# Fitting a helical minibinder to a streptococcal zinc finger protein

The target is a treble clef zinc finger domain-containing protein from Streptococcus, and its partner is a minibinder of 65 residues.

Target sequence: MPGVNSLDFVKPYLVKEWSVYNNKKVTEVFPNSNKKAYWDCRKCKRYFKASPNERFKGDSCCPYCSGRKCLAGFNTIDTTHPELIKEWDYLNNMLLADPTQLMETSRIKVWWICQNNPEHRYKLPINKRILFEKRGRVPCSICKGLRRKREHYAQYKK

Starting design: MMTEKERELEERFREALRRFMKEYGDDDEDWFDKVMKVFRRWLKNKNKEFAERLLAQLEEKVNKA

A model of the two together, with the target as the first chain:
Amino acid sequence: MPGVNSLDFVKPYLVKEWSVYNNKKVTEVFPNSNKKAYWDCRKCKRYFKASPNERFKGDSCCPYCSGRKCLAGFNTIDTTHPELIKEWDYLNNMLLADPTQLMETSRIKVWWICQNNPEHRYKLPINKRILFEKRGRVPCSICKGLRRKREHYAQYKK
Amino acid sequence: MMTEKERELEERFREALRRFMKEYGDDDEDWFDKVMKVFRRWLKNKNKEFAERLLAQLEEKVNKA
Repeated sequence: MPGVNSLDFVKPYLVKEWSVYNNKKVTEVFPNSNKKAYWDCRKCKRYFKASPNERFKGDSCCPYCSGRKCLAGFNTIDTTHPELIKEWDYLNNMLLADPTQLMETSRIKVWWICQNNPEHRYKLPINKRILFEKRGRVPCSICKGLRRKREHYAQYKK
Repeated sequence: MMTEKERELEERFREALRRFMKEYGDDDEDWFDKVMKVFRRWLKNKNKEFAERLLAQLEEKVNKA
């Protein structure tokens, strides 16, 4: 019976996420189906592919909300950590990294401007810089005495 | 197609970058060209804000020299 076993009957909130890109109606789909379909993520507004059985069993299959895929303007560090982007060393990073294309989980080492001494520049992976912020640790290696102050603009060529 | 404001920002950046290389860099035209390409790309794409931040950092550095 379509009205008893269909996806719209057993998990009605998924009806709102059923994309117009699908050829079938949501009322024609069983929750155990493993055939990929299109869904509209209500949080990030991007469509994605997942099977009904994945959606029925999980709360979120959106690859952008889960952080499996990068989406500029949503899960990139310029959006998720705008306060840290003010500390971004654009001169030393201009050929190294683009903060609009990187997520908070990135292990790429980039240059940061020390907020205690503006003459200090230090290199730290993005994920660790964020971790240090959460734990209240001092991120600048020069302030911690682990490195000597040195010519910080010569490294942009190397 | 670049707007008039975008052309003005590019010229400002080119001038500041030449001053930066004279003070802090060396005579590396390949590096200069690569940096100019990054700036132009950010300026024309949805990354215009980042082009402006790079320009501000560059001008601040060369104006303090």

The starting design sets three helices against a largely hydrophobic patch around the target's Y90, L91, M94 and L95. The binder's first helix contributes F20, and its second W31, K34, V35 and W42. Its third runs past the target's Y90 and L91, presenting F50, R53, L54, Q57, L58 and K61. All structures and binding effects here come from computation, not measurement.

## 1. R53->M

R53, on the binder's third helix, rests against the target's Y90. If R53->M is applied, predicted binding stays flat. Methionine keeps that contact and also reaches the target's K86, so its flexible chain probably stands in for arginine's hydrocarbon stem. The starting design is retained.

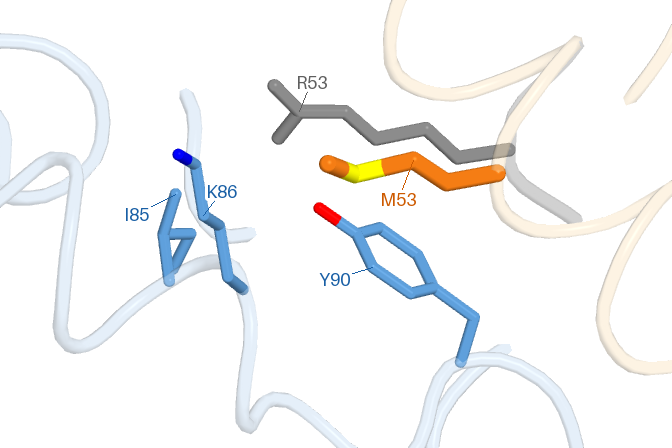
R53->M beside target I85, K86 and Y90, with the old side chain gray, the new one orange and the target's residues blue. Dashes in these pictures mark polar contacts in a single prediction; only those that persist from model to model count as bonds in the text.

## 2. F20->Y and D26->Q

The binder's F20 nestles among the target's L91, Y153 and Y156, while its loop residue D26 grazes target K157. The pair of mutations is expected to leave binding as is, and is not kept. Tyrosine only brushes L91, glutamine finds no steady partner, and binder W31 loses Y156. A new salt bridge from binder K64 to target E119 may offset these losses.

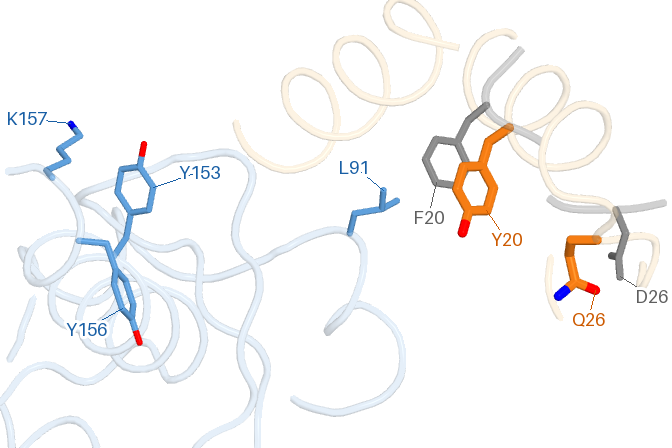
F20->Y and D26->Q with target L91, Y153, Y156 and K157.

## 3. F20->W and L58->Y

The binder's F20 and L58 both touch the target's L91, from the first and third helices. It seems from the prediction that this candidate binds less strongly than the best design so far. No reliable placement emerges, so contacts cannot explain the loss, although two larger side chains could crowd L91.

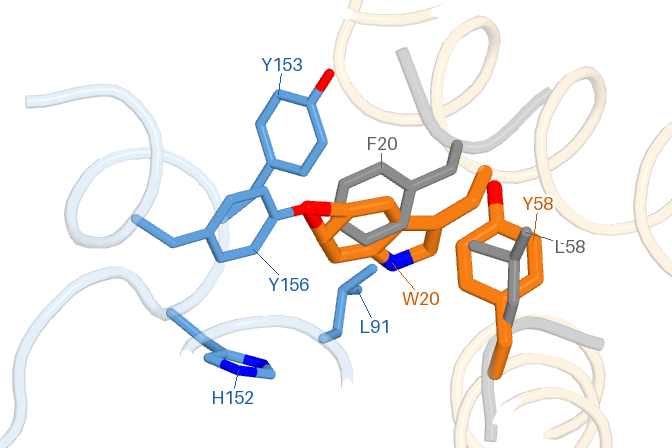
F20->W and L58->Y with target L91, H152, Y153 and Y156.

## 4. F20->Y

Here the binder's F20, which meets target L91, Y153 and Y156, changes alone. With F20->Y applied, modelled binding is maintained. Tyrosine holds only L91, and binder W31 again parts from Y156. The contacts do not explain why these losses cost so little. The starting design remains the best so far.

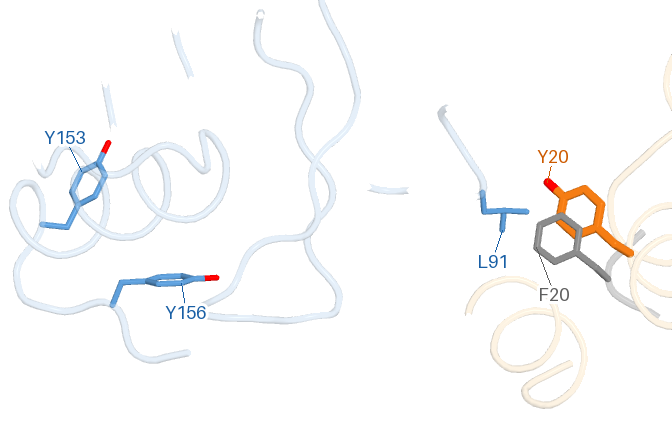
F20->Y with target L91, Y153 and Y156.

## 5. D26->I and K34->R

The binder's D26 scarcely reaches target K157, and its K34, on the second helix, leans on target L95. If both mutations are applied, predicted binding goes up, and this candidate becomes the best design so far.

Isoleucine settles against the target's Y156, arginine keeps L95, and binder Y24 gains contact with target Y153 and K157. A branched hydrocarbon probably suits a tyrosine ring better than a carboxylate does, but the mutations arrive together and neither can take sole credit. Both are carried forward.

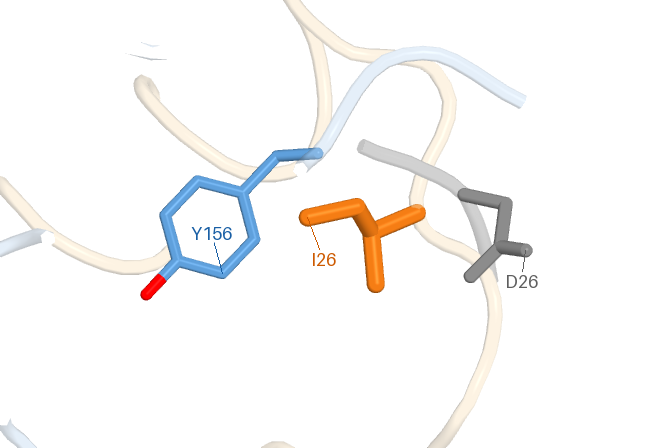
D26->I beside target Y156, with the old binder laid onto the new pose.

## 6. W31->Y

W31, on the binder's second helix, spans the target's M94, L95 and Y156. W31->Y is expected to weaken binding. The smaller ring misses M94, while binder Y24 and I26 both lose Y156, and Y24 also loses target K157. The broad indole may both cover the patch and support its neighbours.

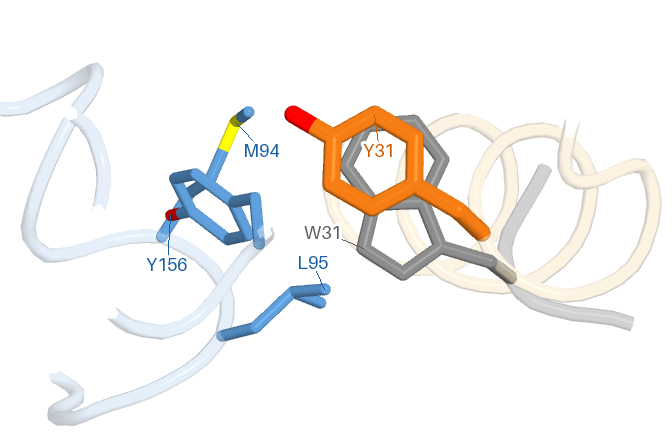
W31->Y with target M94, L95 and Y156.

## 7. R53->M

In the best design so far, the binder's R53 touches both K86 and Y90 of the target. The R53->M candidate seems, as modelled, to bind less strongly. Methionine retains only Y90, and binder N47 leaves target T100. These small shifts do not clearly explain the result, but a mutation that is neutral in one background can evidently cost something in another.

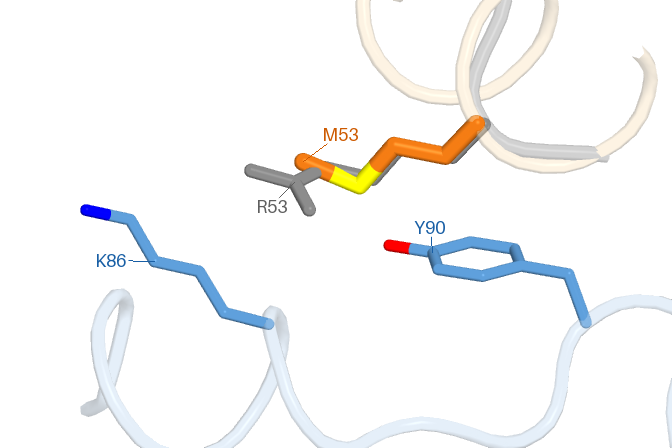
R53->M with target K86 and Y90.

## 8. F20->W and I26->Y

The binder's F20 and I26 share the target's Y156, and F20 also meets L91 and Y153. With both mutations applied, predicted binding is greatly reduced. Tryptophan keeps L91 and Y153, while tyrosine moves to target A154 and K157, so neither touches Y156. Binder Y24 loses it too, and binder W31 trades target M94 for L91. The added bulk likely disrupts a closely fitted cluster.

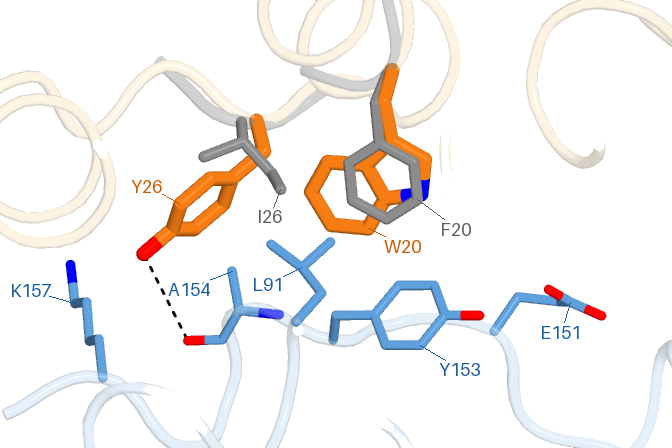
F20->W and I26->Y with target L91, E151, Y153, A154 and K157, the old binder laid onto the new pose.

## 9. I26->F and R41->H

The binder's I26 lies against target Y156, and its R41, on the second helix, forms a salt bridge with target D98. If both are mutated, computed binding goes down. Phenylalanine still meets Y156, but histidine makes no lasting contact. Being shorter and mostly neutral, it is a poor substitute for arginine, so the lost bridge is a plausible cause, though not an isolated one.

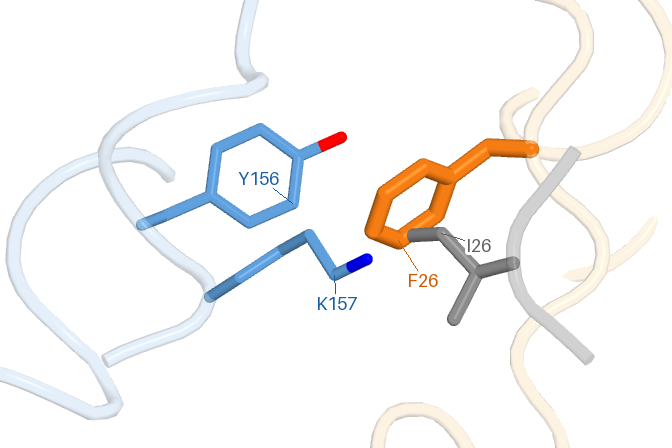
I26->F with target Y156 and K157.

## 10. F50->N

F50, on the binder's third helix, sits among the target's D78, I85, Y90 and T100. F50->N is expected to weaken binding. Asparagine keeps only Y90 of these and adds a hydrogen bond to target D98, while binder N47 forms one to T100. Such bonds compete with water and probably cannot repay the loss of a well-seated ring.

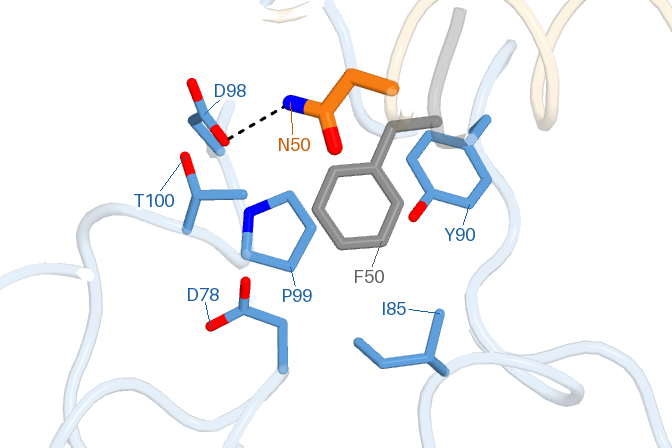
F50->N with target D78, I85, Y90, D98, P99 and T100.

## 11. Y24->V and Q57->K

Y24, on the binder's first helix, hydrogen-bonds to target E151 and lies against Y153, Y156 and K157. Binder Q57 hydrogen-bonds to the target backbone at W88, Y90 and L91. It seems from the prediction that this candidate binds far less strongly than the best design so far.

The binder shifts position and loses its salt bridge to target D98. Valine makes only a backbone hydrogen bond to K157, and lysine touches Y90 without glutamine's bonds. Unlike an amide, lysine's amino group cannot both donate and accept when charged, but either mutation could drive the loss.

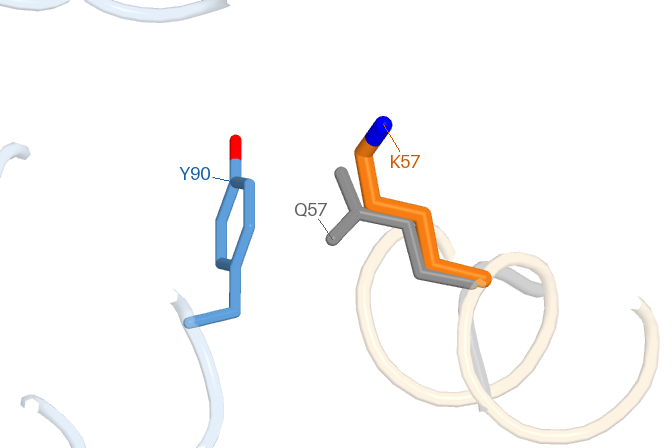
Q57->K beside target Y90, with the old binder laid onto the new pose.

## 12. I26->K

The binder's loop residue I26 rests on the target's Y156. With I26->K applied, modelled binding is reduced. Lysine merely skims that ring. Binder F20 also loses target L91, binder Y24 loses target Y153, and binder W42 gives up a hydrogen bond to target D98. This single mutation suggests that a compact nonpolar side chain here steadies the wider interface.

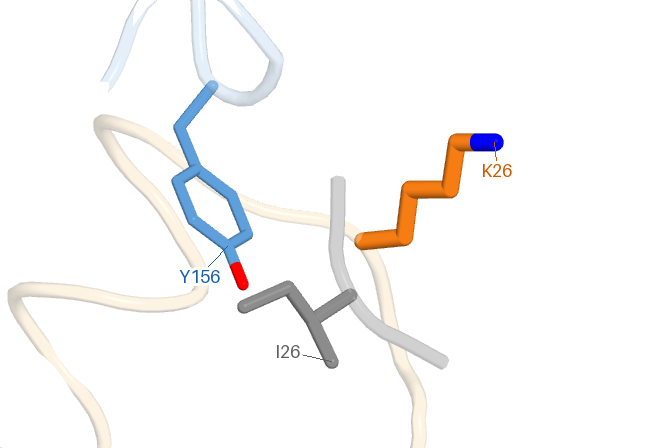
I26->K beside target Y156.

## 13. R53->D and Q57->Y

On the binder's third helix, R53 touches target K86 and Y90, and Q57 bonds to the backbone around Y90. If both mutations are applied, predicted binding falls sharply. No dependable bound arrangement is found, so any reason is conjecture. Aspartate lacks arginine's long stem, and tyrosine is unlikely to reproduce the amide's hydrogen bonds.

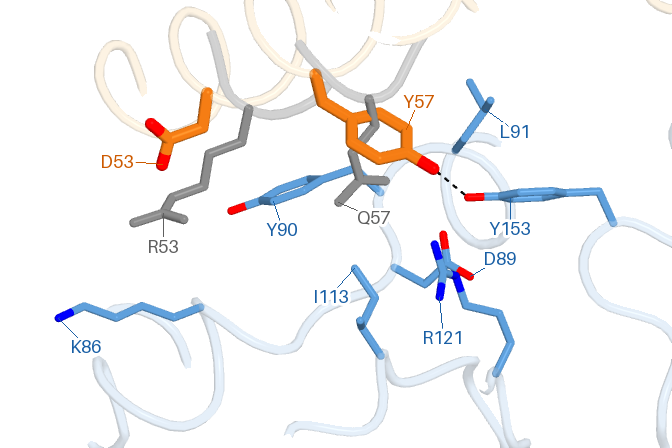
R53->D and Q57->Y with target residues including K86, D89, Y90 and L91.

## 14. Y24->V and L54->W

The binder's Y24 engages target E151, Y153, Y156 and K157, while its third-helix L54 fits among target Y90, L91 and M94. Together the mutations are expected to weaken binding greatly. Valine hardly reaches Y156 and K157, tryptophan meets only Y90, and binder Q57 loses its bond to the L91 backbone. One side chain is probably too small and the other too large, though their effects cannot be separated.

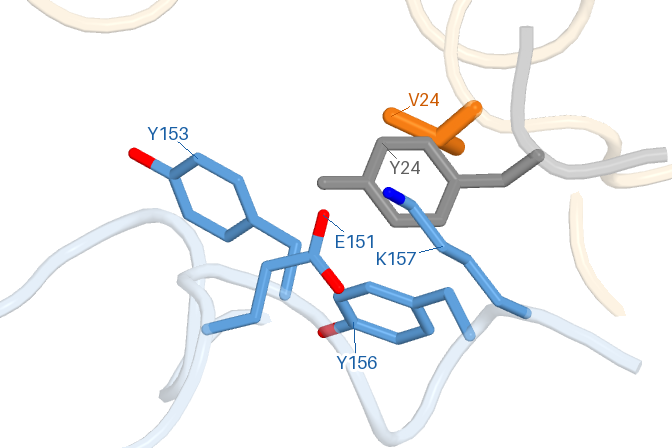
Y24->V with target E151, Y153, Y156 and K157.

## 15. V35->A

V35, on the binder's second helix, contacts the target's M94 and L95. The V35->A candidate seems, as modelled, to bind more strongly than the best design so far, and takes its place. Alanine touches only M94, and binder N47 leaves target T100, so the contacts do not explain the gain. A smaller side chain may let the helix settle with less crowding.

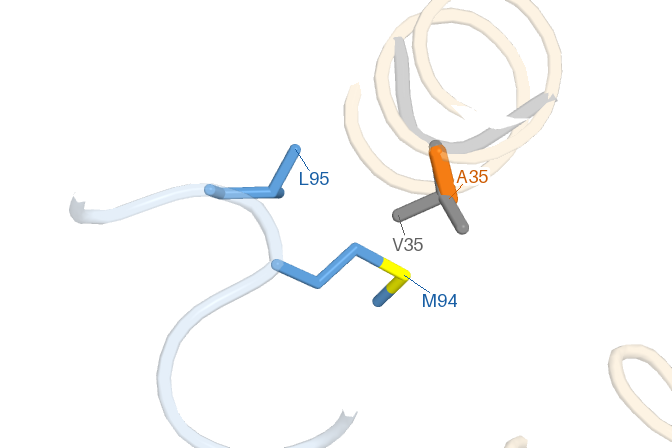
V35->A with target M94 and L95.

## 16. W31->Y and R53->M

In the binder now carrying A35, W31 covers target M94, L95 and Y156, and R53 touches target Y90. With both mutations applied, predicted binding is reduced. The replacements keep those partners, but binder F20 and Y24 lose Y156, and binder R41 loses its bridge to target D98. The cost appears indirect, and agrees with the separate losses in candidates 6 and 7.

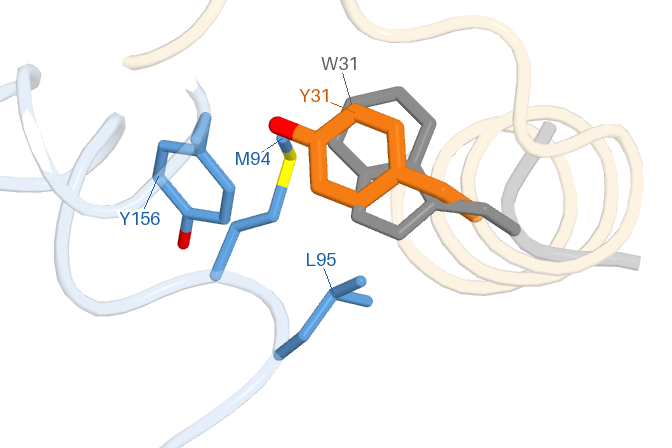
W31->Y with target M94, L95 and Y156.

## 17. R34->N and L54->D

The binder's R34 lies along target L95, and its L54 sits among target Y90, L91 and M94. If both are mutated, computed binding drops steeply. The binder cannot be placed with confidence, leaving no contacts to interpret. Burying a carboxylate among nonpolar groups is probably costly, and the shorter asparagine may add to the loss.

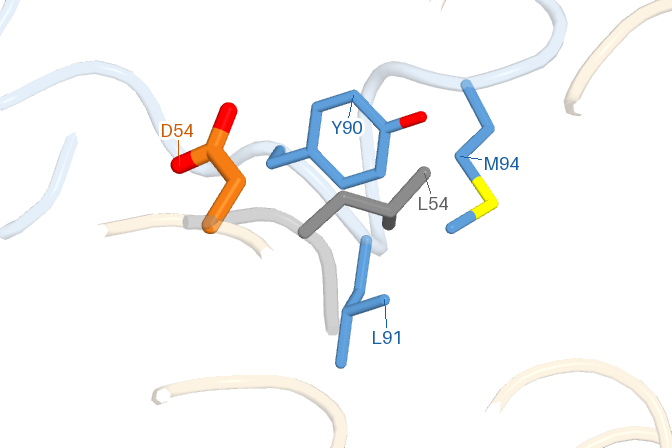
L54->D with target Y90, L91 and M94.

## What the target wants from a binder

The best design overall is candidate 15, carrying D26->I, K34->R and V35->A. Its interface is confidently modelled, and it is predicted to bind far better than the starting design.

Final design: MMTEKERELEERFREALRRFMKEYGIDDEDWFDRAMKVFRRWLKNKNKEFAERLLAQLEEKVNKA

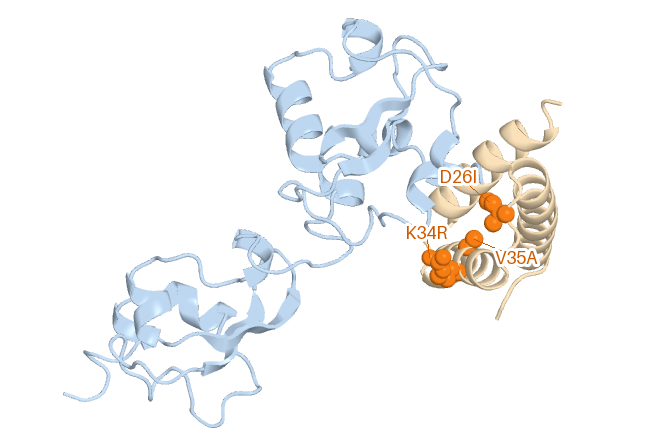
The whole final complex, with the target pale blue, the binder pale orange and the side chains that differ from the start as orange spheres.

The predictions favor closely fitted nonpolar cover for the target's Y90, L91, M94 and L95. On the binder, that means leucines at 54 and 58, phenylalanine at 50, tryptophan at 31 and a small alanine at 35, flanked by long arginines at 34 and 53. Around the target's Y153 and Y156, they favor the binder's aromatic F20 and Y24, with a compact hydrophobic residue at 26.

The favored polar groups have specific partners. Binder Q57 bonds to the target backbone, binder R41 and W42 to target D98, and binder Y24 and K61 to target E151.

Single mutations argue against a smaller ring at binder position 31, a small polar residue at 50, lysine at 26 and, once I26 and R34 are present, methionine at 53. Paired mutations argue, less specifically, against tryptophan at 20, added bulk at 26, 54 or 58, a charge at 54, and giving up the binder's Y24, R41 or Q57.